# Side-chain substitutions in a minibinder against 3-dehydroquinate dehydratase

The starting design was a 63-residue minibinder that lay against 3-dehydroquinate dehydratase with one strand and one helix. All structures and binding effects described here are computed predictions, not experimental measurements.

Target sequence: MKRVMILNGPNLNMLGIREPHIYGTTTLAEVNASCEEAAAKLGLKLAFHQSNHEGVLVDLIQSARQDADAIVINPAGLSFTSVSIMDAIKTFEGPVLEVHISNIHARDEYHRHSKISFVATGVICGLGPFGYIAALHAIANMK

Starting binder sequence: GEITFAFTNLEEDDEDVLLERFLEWWDEWQDNGGKLSDEYFRRKNEELEKELRKLRAARRAAR

Predicted complex (target, then binder):
Amino acid sequence: MKRVMILNGPNLNMLGIREPHIYGTTTLAEVNASCEEAAAKLGLKLAFHQSNHEGVLVDLIQSARQDADAIVINPAGLSFTSVSIMDAIKTFEGPVLEVHISNIHARDEYHRHSKISFVATGVICGLGPFGYIAALHAIANMK
Amino acid sequence: GEITFAFTNLEEDDEDVLLERFLEWWDEWQDNGGKLSDEYFRRKNEELEKELRKLRAARRAAR
């Protein structure tokens, strides 16, 4: 049974309220519930976290080296600024799937240049909350 | 060789086909040892967006 750590960066606790024309009306709790449902069908075990604090996310990524086989991370605004998260991800040996609810490549210049993408196994963006589900399926279908 | 899946204008009825295509690409990427190019994936994303437009048009016609 593969263990997947799902990490959510700053402000994702406001999902469903903040900028619904970009991020939709689905809450993070609803995302978690959908992920648990998919994981049960896929035979995955999940740990689901959100933090507004860069250092907490770094600590969780480091703990994943012992506690997880794969990471799904939506780094939110830290995608564009956090060398610390990028460096933490480099220490993890399993797959890391970066998820963004919106298509960051279709937005302004500041949102096109995710630092996390340099070290992630892959990036899924523009699928809304379904991007998390797609990431779980990818992990379940690893060779 | 990172793999990128980027979409705009997602519709609810598109999820099954998106997943199927994504998993095909994921499997191919793994079979090639993670060495498929960014240009390969950019073209695959463009082809999928064209496929989605056709499927959406067919759904509207069938209503």
């Amino acid at each position: 049974m593969k263990r997947v750590m799902i990490l959510n960066g700053p402000n994702l606790n406001m999902l469903g309220i903040r900028e619904p024309h970009i991020y939709g009306t689905t809450t993070l709790a609803e995302v978690n519930a959908s992920c648990e449902e998919a994981a049960a069908k896929l035979g995955l075990k999940l740990a689901f976290h959100q933090s507004n604090h860069e250092g907490v996310l770094v600590d969780l990524i480091q703990s994943a080296r012992q506690d997880a086989d794969a990471i799904v991370i939506n780094p939110a605004g830290l995608s564009f600024t956090s060398v610390s998260i990028m460096d933490a991800i480099k220490t993890f040996e399993g797959p890391v799937l970066e998820v963004h609810i919106s298509n960051i490549h279709a937005r302004d210049e500041y949102h096109r240049h995710s630092k996390i993408s340099f070290v992630a196994t892959g990036v899924i963006c523009g699928l809304g909350p379904f991007g998390y589900i797609a990431a779980l399926h990818a992990i379940a279908n690893m060779k | 060789g990172e793999i990128t899946f980027a979409f705009t204008n997602l519709e609810e009825d598109d999820e099954d086909v998106l997943l199927e295509r994504f998993l095909e690409w994921w499997d191919e990427w793994q079979d090639n040892g993670g060495k498929l190019s960014d240009e390969y994936f950019r073209r695959k994303n463009e082809e999928l967006e064209k496929e989605l437009r056709k499927l959406r048009a067919a759904r509207r016609a069938a209503r």

The binder's strand paired with a target strand, with Ile3, Phe5 and Phe7 making backbone hydrogen bonds along target Thr121, Val123 and Cys125. Binder Phe7, Leu10 and Leu18 gathered around target Leu127. The helix laid Leu19, Phe22 and Leu23 along the target helix bearing Phe130, Ala134, His137 and Ala138. Further on, binder Trp26 and Trp29 met target Thr121, while Asp27, Gln30 and Asp31 reached the target's C-terminal Lys143.

## 1. Gln30Ser

Gln30Ser gave a predicted loss of affinity relative to the starting design, the initial baseline. The helix glutamine had hydrogen-bonded to the backbone of target Asn141 and Lys143 and rested against Met142 and Lys143. Serine is probably too short to do the same, although the mutant could not be placed reliably.

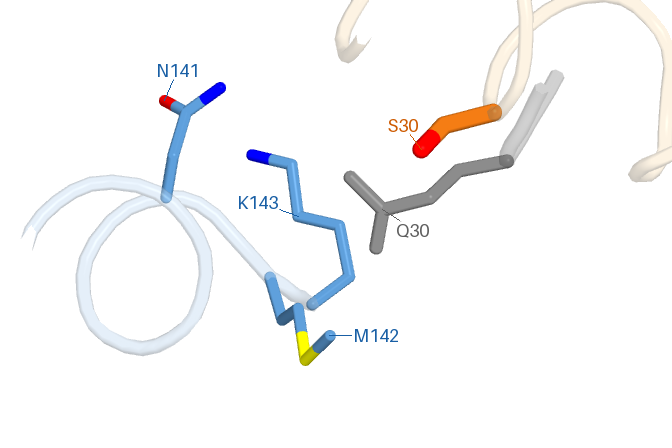
Gln30Ser beside target Asn141, Met142 and Lys143, with the old side chain gray, the new one orange and target residues blue. Each close-up shows one of several predicted models, with close polar atoms joined by dashes; the text follows the consensus of the predictions, so the two can differ.

## 2. Trp26Leu/Trp29Thr

Trp26Leu/Trp29Thr was expected to reduce affinity sharply. Trp26 had covered target Leu97, Thr121, Ala138 and Met142, with Trp29 also leaning on Thr121. No dependable pose emerged, and this mutant alone could not show which ring mattered more.

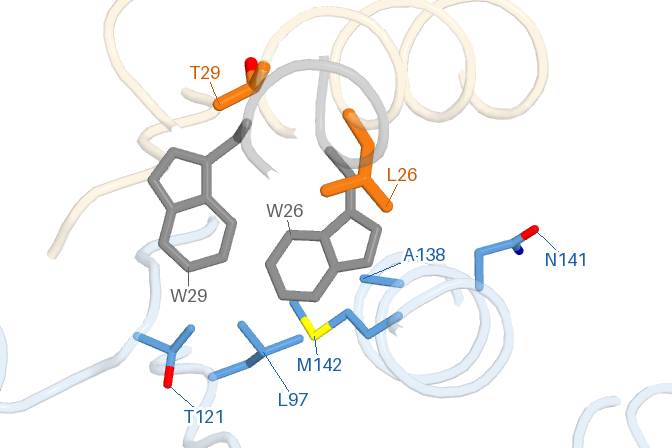
Trp26Leu/Trp29Thr with target Leu97, Thr121, Ala138 and Met142.

## 3. Leu23Gln

For Leu23Gln, the prediction was a loss. This helix leucine had lain against target His137, and a polar amide may suit that ring less well. The mutant's placement was too uncertain to check this.

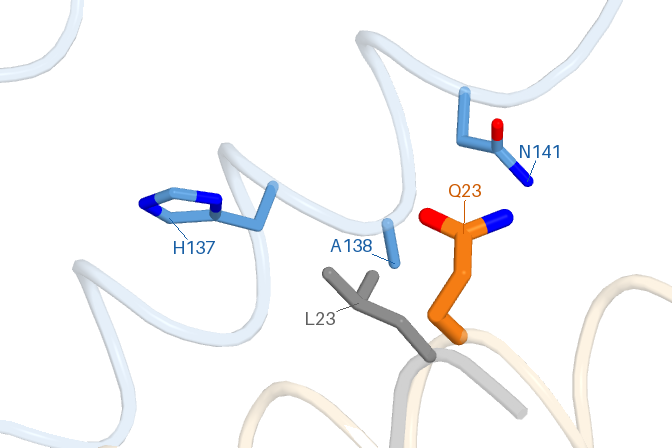
Leu23Gln near target His137, Ala138 and Asn141.

## 4. Phe5Gln

Phe5Gln was expected to reduce affinity. Phe5 had paired its backbone with target Val123 and Cys125 and set its ring on Ile124. Glutamine could in principle make the same backbone bonds, so lost hydrophobic surface was the likelier cause, though there was no trustworthy pose to inspect.

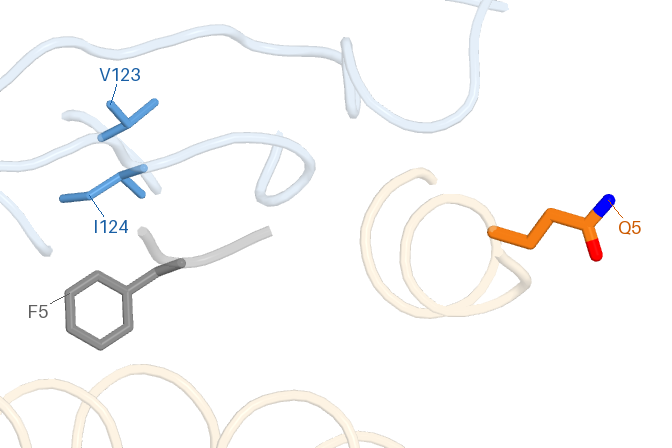
Phe5Gln laid onto the earlier design's pose, with target Val123 and Ile124.

## 5. Glu2Arg

Glu2Arg brought a predicted gain and became the baseline. In the loop before the binder's strand, glutamate had simply rested against target Ser117. Arginine kept that contact and added a hydrogen bond to the Ser117 backbone, plausibly securing this end of the strand.

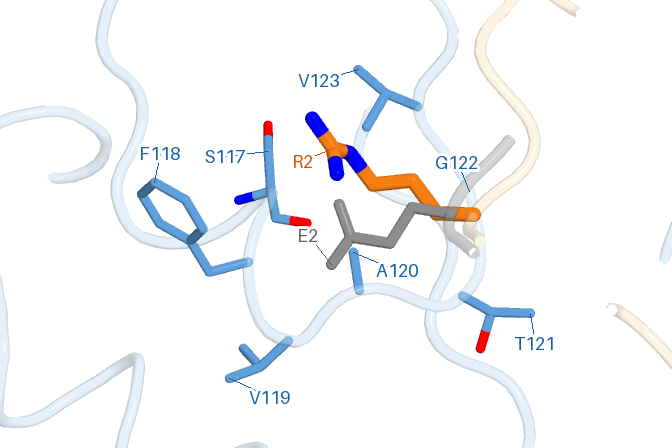
Glu2Arg alongside target Ser117 through Val123.

## 6. Arg2Lys

Arg2Lys produced a predicted loss, so arginine stayed. Lysine touched target Ser117 and Phe118 but lacked the bond to the Ser117 backbone. In this setting, the extra packing apparently did not compensate.

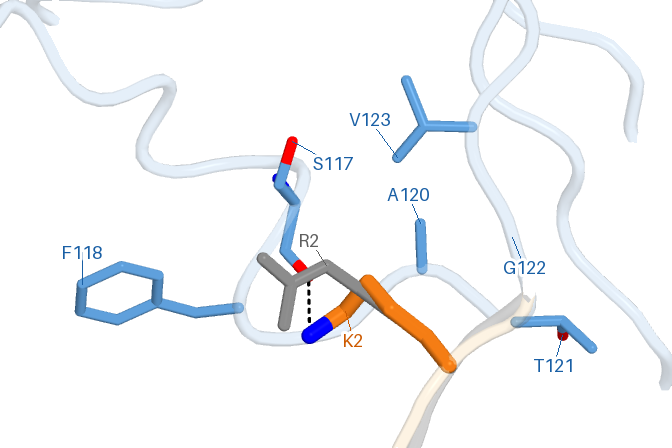
Arg2Lys with target Ser117, Phe118 and Ala120.

## 7. Trp26Val

Trp26Val left predicted affinity essentially unchanged and was not kept. Tryptophan had contacted target Leu97, Thr121, Ala138 and Asn141 and bonded to the Ala138 backbone, whereas valine reached only Met142. Binder Asp27 gained a hydrogen bond to target Asn141, while Asp31 lost its salt bridge to Lys143. The contacts did not explain such tolerance, but it pointed toward position 29 as the source of the earlier double mutant's loss.

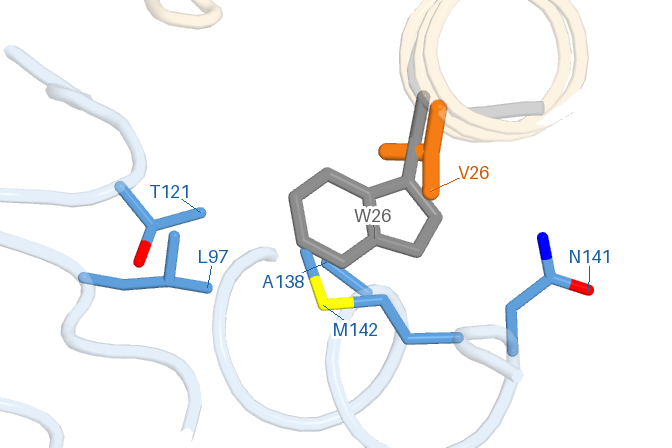
Trp26Val among target Leu97, Thr121, Ala138, Asn141 and Met142.

## 8. Arg2Asn/Phe7Ser

Arg2Asn/Phe7Ser came out as a predicted loss. Asn2 bonded to the backbone of target Ser117 and Ala120, and Ser7 preserved the backbone bonds to Asn103 and Cys125. However, position 7 no longer covered target Leu127, and binder Phe5 left Ile124. Reduced nonpolar packing was a reasonable explanation, but neither substitution was tested alone.

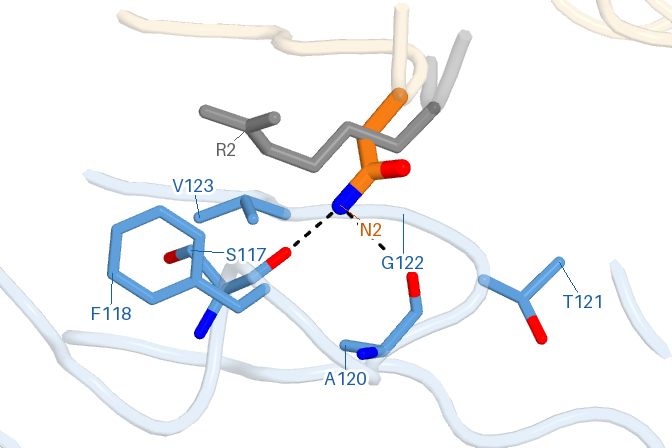
Arg2Asn with target Ser117, Phe118 and Ala120.

## 9. Phe7Val

Phe7Val was expected to enhance affinity and was carried forward. Valine retained the backbone bonds to target Asn103 and Cys125 and the packing against Leu127. Elsewhere, binder Phe5 lost contact with target Ile124, and Trp26 with Asn141. The contacts offered no clear reason for a gain, though valine's preference for β-strands may have helped.

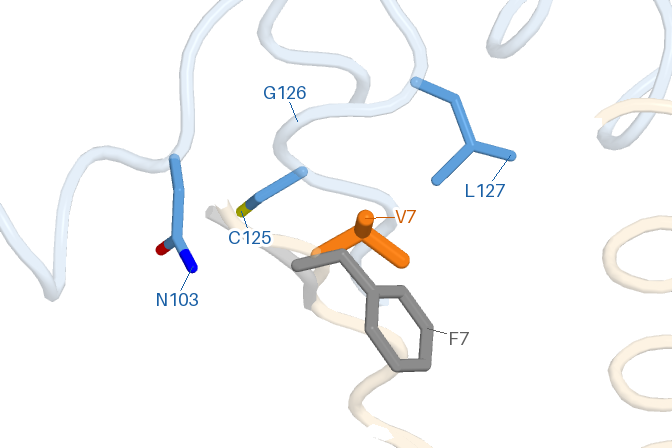
Phe7Val beside target Asn103, Cys125 and Leu127.

## 10. Phe5Leu/Leu10Phe

Phe5Leu/Leu10Phe yielded a predicted gain, and both substitutions joined Arg2 and Val7 in the baseline. Strand position 5 and loop position 10 touched target Leu127 before and after, so the exchange may have improved the fit around it. Binder Leu23, Trp26 and Gln30 picked up contacts with target Ala138, Asn141 and Met142, respectively, while Thr8 lost a hydrogen bond to Asn103. Neither substitution could be credited separately.

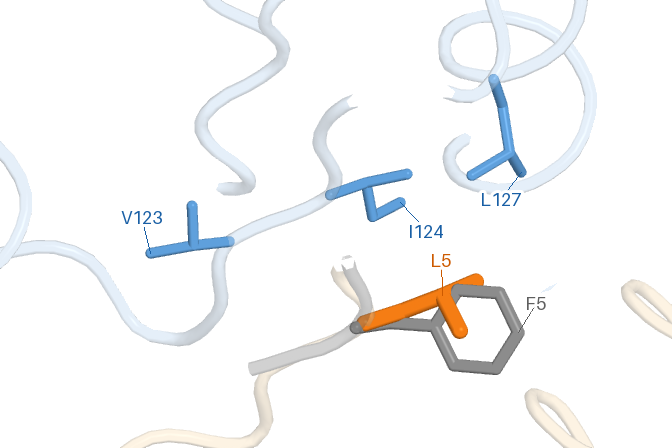
Phe5Leu with target Val123, Ile124 and Leu127.

## 11. Trp29Ser

Trp29Ser caused a large predicted loss. The indole had rested on target Thr121, whereas serine made no persistent contact. Binder Trp26 shifted from target Asn141 to Met142, and Gln30 lost its hold on both. The bulky ring therefore seemed to help seat this whole end of the helix.

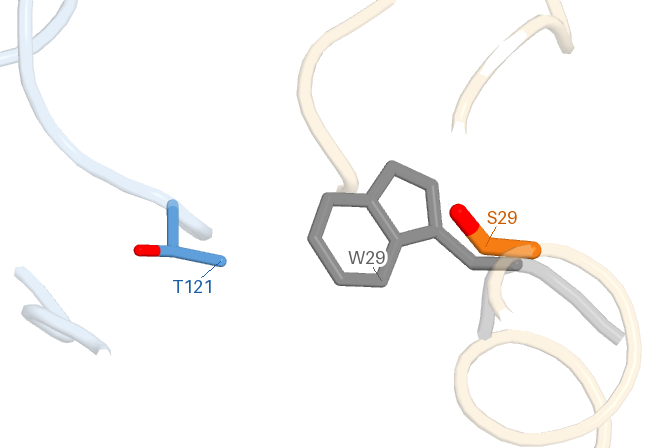
Trp29Ser opposite target Thr121.

## 12. Glu15Gln

With Glu15Gln, predicted affinity held steady, and the baseline kept glutamate. Both side chains lay against target Phe130 from the early part of the binder helix, suggesting that the charge mattered little.

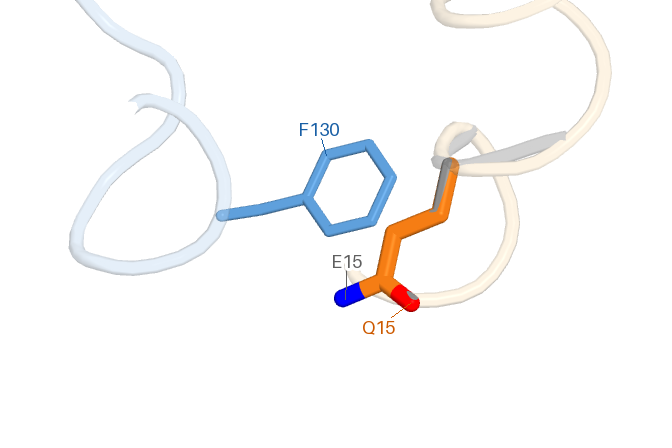
Glu15Gln next to target Phe130.

## 13. Asp27Ser

Asp27Ser made no appreciable difference to predicted affinity and was not retained. In this baseline, the helix aspartate only grazed target Asn141 and Lys143, so there was probably little to lose. Serine hydrogen-bonded to Lys143, while binder Leu23 slipped off target Ala138.

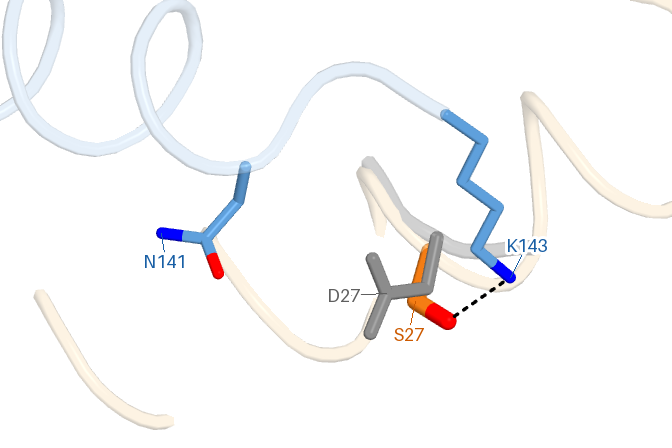
Asp27Ser with target Asn141 and Lys143.

## 14. Arg2Lys

Arg2Lys, repeated on the updated baseline, was predicted to be about neutral, and arginine remained. Lysine again traded the bond to the target Ser117 backbone for contact with Phe118, while still touching Ser117 and Ala120. Binder Ile3 also lost its backbone bond to target Thr121. Why the same substitution cost less here was not evident from the contacts.

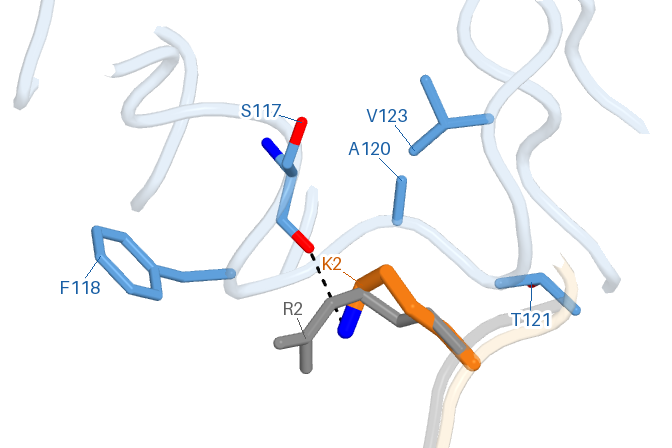
Arg2Lys near target Ser117, Phe118, Ala120 and Thr121.

## 15. Phe10Met

Phe10Met was expected neither to enhance nor to reduce affinity, so phenylalanine stayed. Methionine maintained the contact with target Leu127 and also reached Phe130. A flexible hydrophobic chain apparently served this loop as well as a ring.

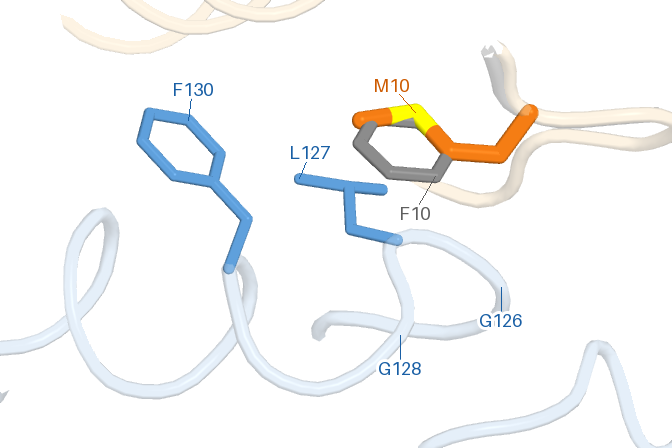
Phe10Met beside target Leu127 and Phe130.

## 16. Ile3Tyr/Phe22Leu

Ile3Tyr/Phe22Leu led to a predicted loss. On the strand, Tyr3 touched target Gly122 and kept the backbone bond to Val123, but not the one to Thr121. On the helix, Leu22 reached target Ile124 and Ala134 but fell short of Ala138, and binder Leu19, Leu23 and Trp26 each shed a contact. Frayed pairing, looser helix packing or both may have outweighed new bonds from binder Arg2 to the target backbone.

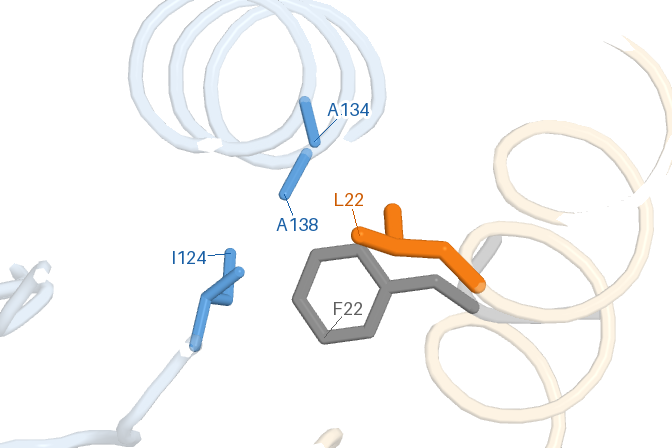
Phe22Leu with target Ile124, Ala134 and Ala138.

## 17. Val7Ile

Val7Ile was level with the baseline in predicted affinity, and valine was kept. Isoleucine, also β-branched and hydrophobic, made the same contacts with target Asn103, Cys125 and Leu127. Binder Thr8 regained its hydrogen bond to Asn103 without apparent benefit.

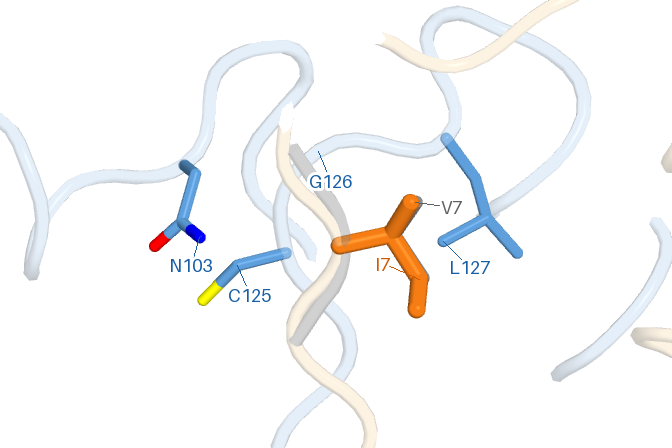
Val7Ile near target Asn103, Cys125 and Leu127.

## 18. Ile3Met/Phe10Gln

Ile3Met/Phe10Gln was expected to reduce affinity greatly. Ile3 had paired with target Thr121 and Val123, and Phe10 had covered Leu127. Methionine may support the strand less well, and glutamine is a poor partner for leucine, but the two effects could not be separated and the binding pose was uncertain.

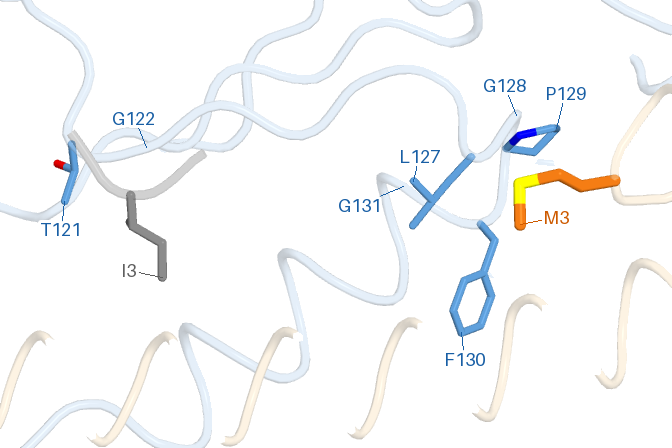
Ile3Met laid onto the earlier design's pose, with target Thr121, Gly122 and Leu127 through Gly131.

## 19. Leu19Asn

Leu19Asn resulted in a predicted loss. Leucine had spanned target Phe130, Ala134 and His137, and asparagine missed Ala134. Binder Phe22 also lost Ala134, and Leu23 lost Ala138, suggesting that a polar residue here loosened the packing between the helices.

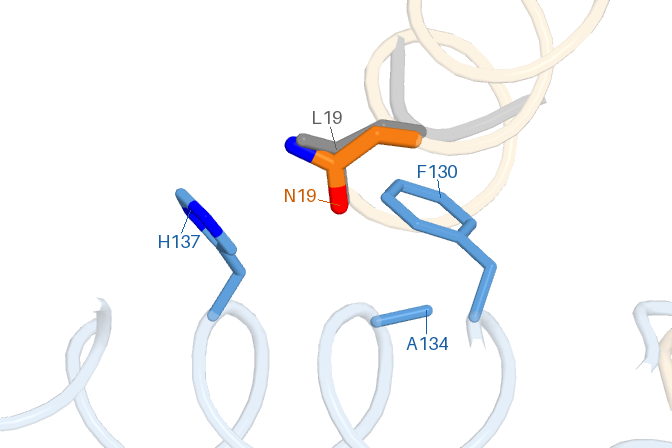
Leu19Asn facing target Phe130, Ala134 and His137.

## The final design and what the target favors

The best design of the series carried Glu2Arg/Phe5Leu/Phe7Val/Leu10Phe. It showed a large predicted gain over the start, with a confidently modelled interface.

Final binder sequence: GRITLAVTNFEEDDEDVLLERFLEWWDEWQDNGGKLSDEYFRRKNEELEKELRKLRAARRAAR

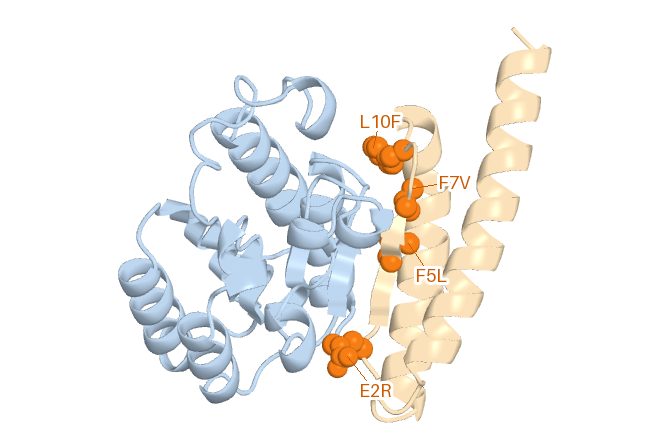
The final complex, with the target pale blue, the binder pale orange and side chains that differ from the start as orange spheres.

The predictions favored a binder strand paired along target Thr121, Val123 and Cys125, with hydrophobic side chains around Leu127. On the binder, that meant valine or isoleucine at position 7, and leucine at 5 together with phenylalanine or methionine at 10. Arginine at 2 reached the target Ser117 backbone, though its advantage over lysine depended on context.

On the binder helix, the predictions favored leucines at 19 and 23 against the target helix, tryptophan at 29 over Thr121, and glutamine at 30 reaching the target's C-terminal backbone. Positions 15, 26 and 27 each tolerated the single substitution tried. Ile3 and Phe22 seemed worth keeping, although they were changed only in double mutants. The changes to avoid, by these predictions, were polar residues at hydrophobic positions 5, 19 and 23, probably also at 7 and 10, and shortening 29 or 30 to serine.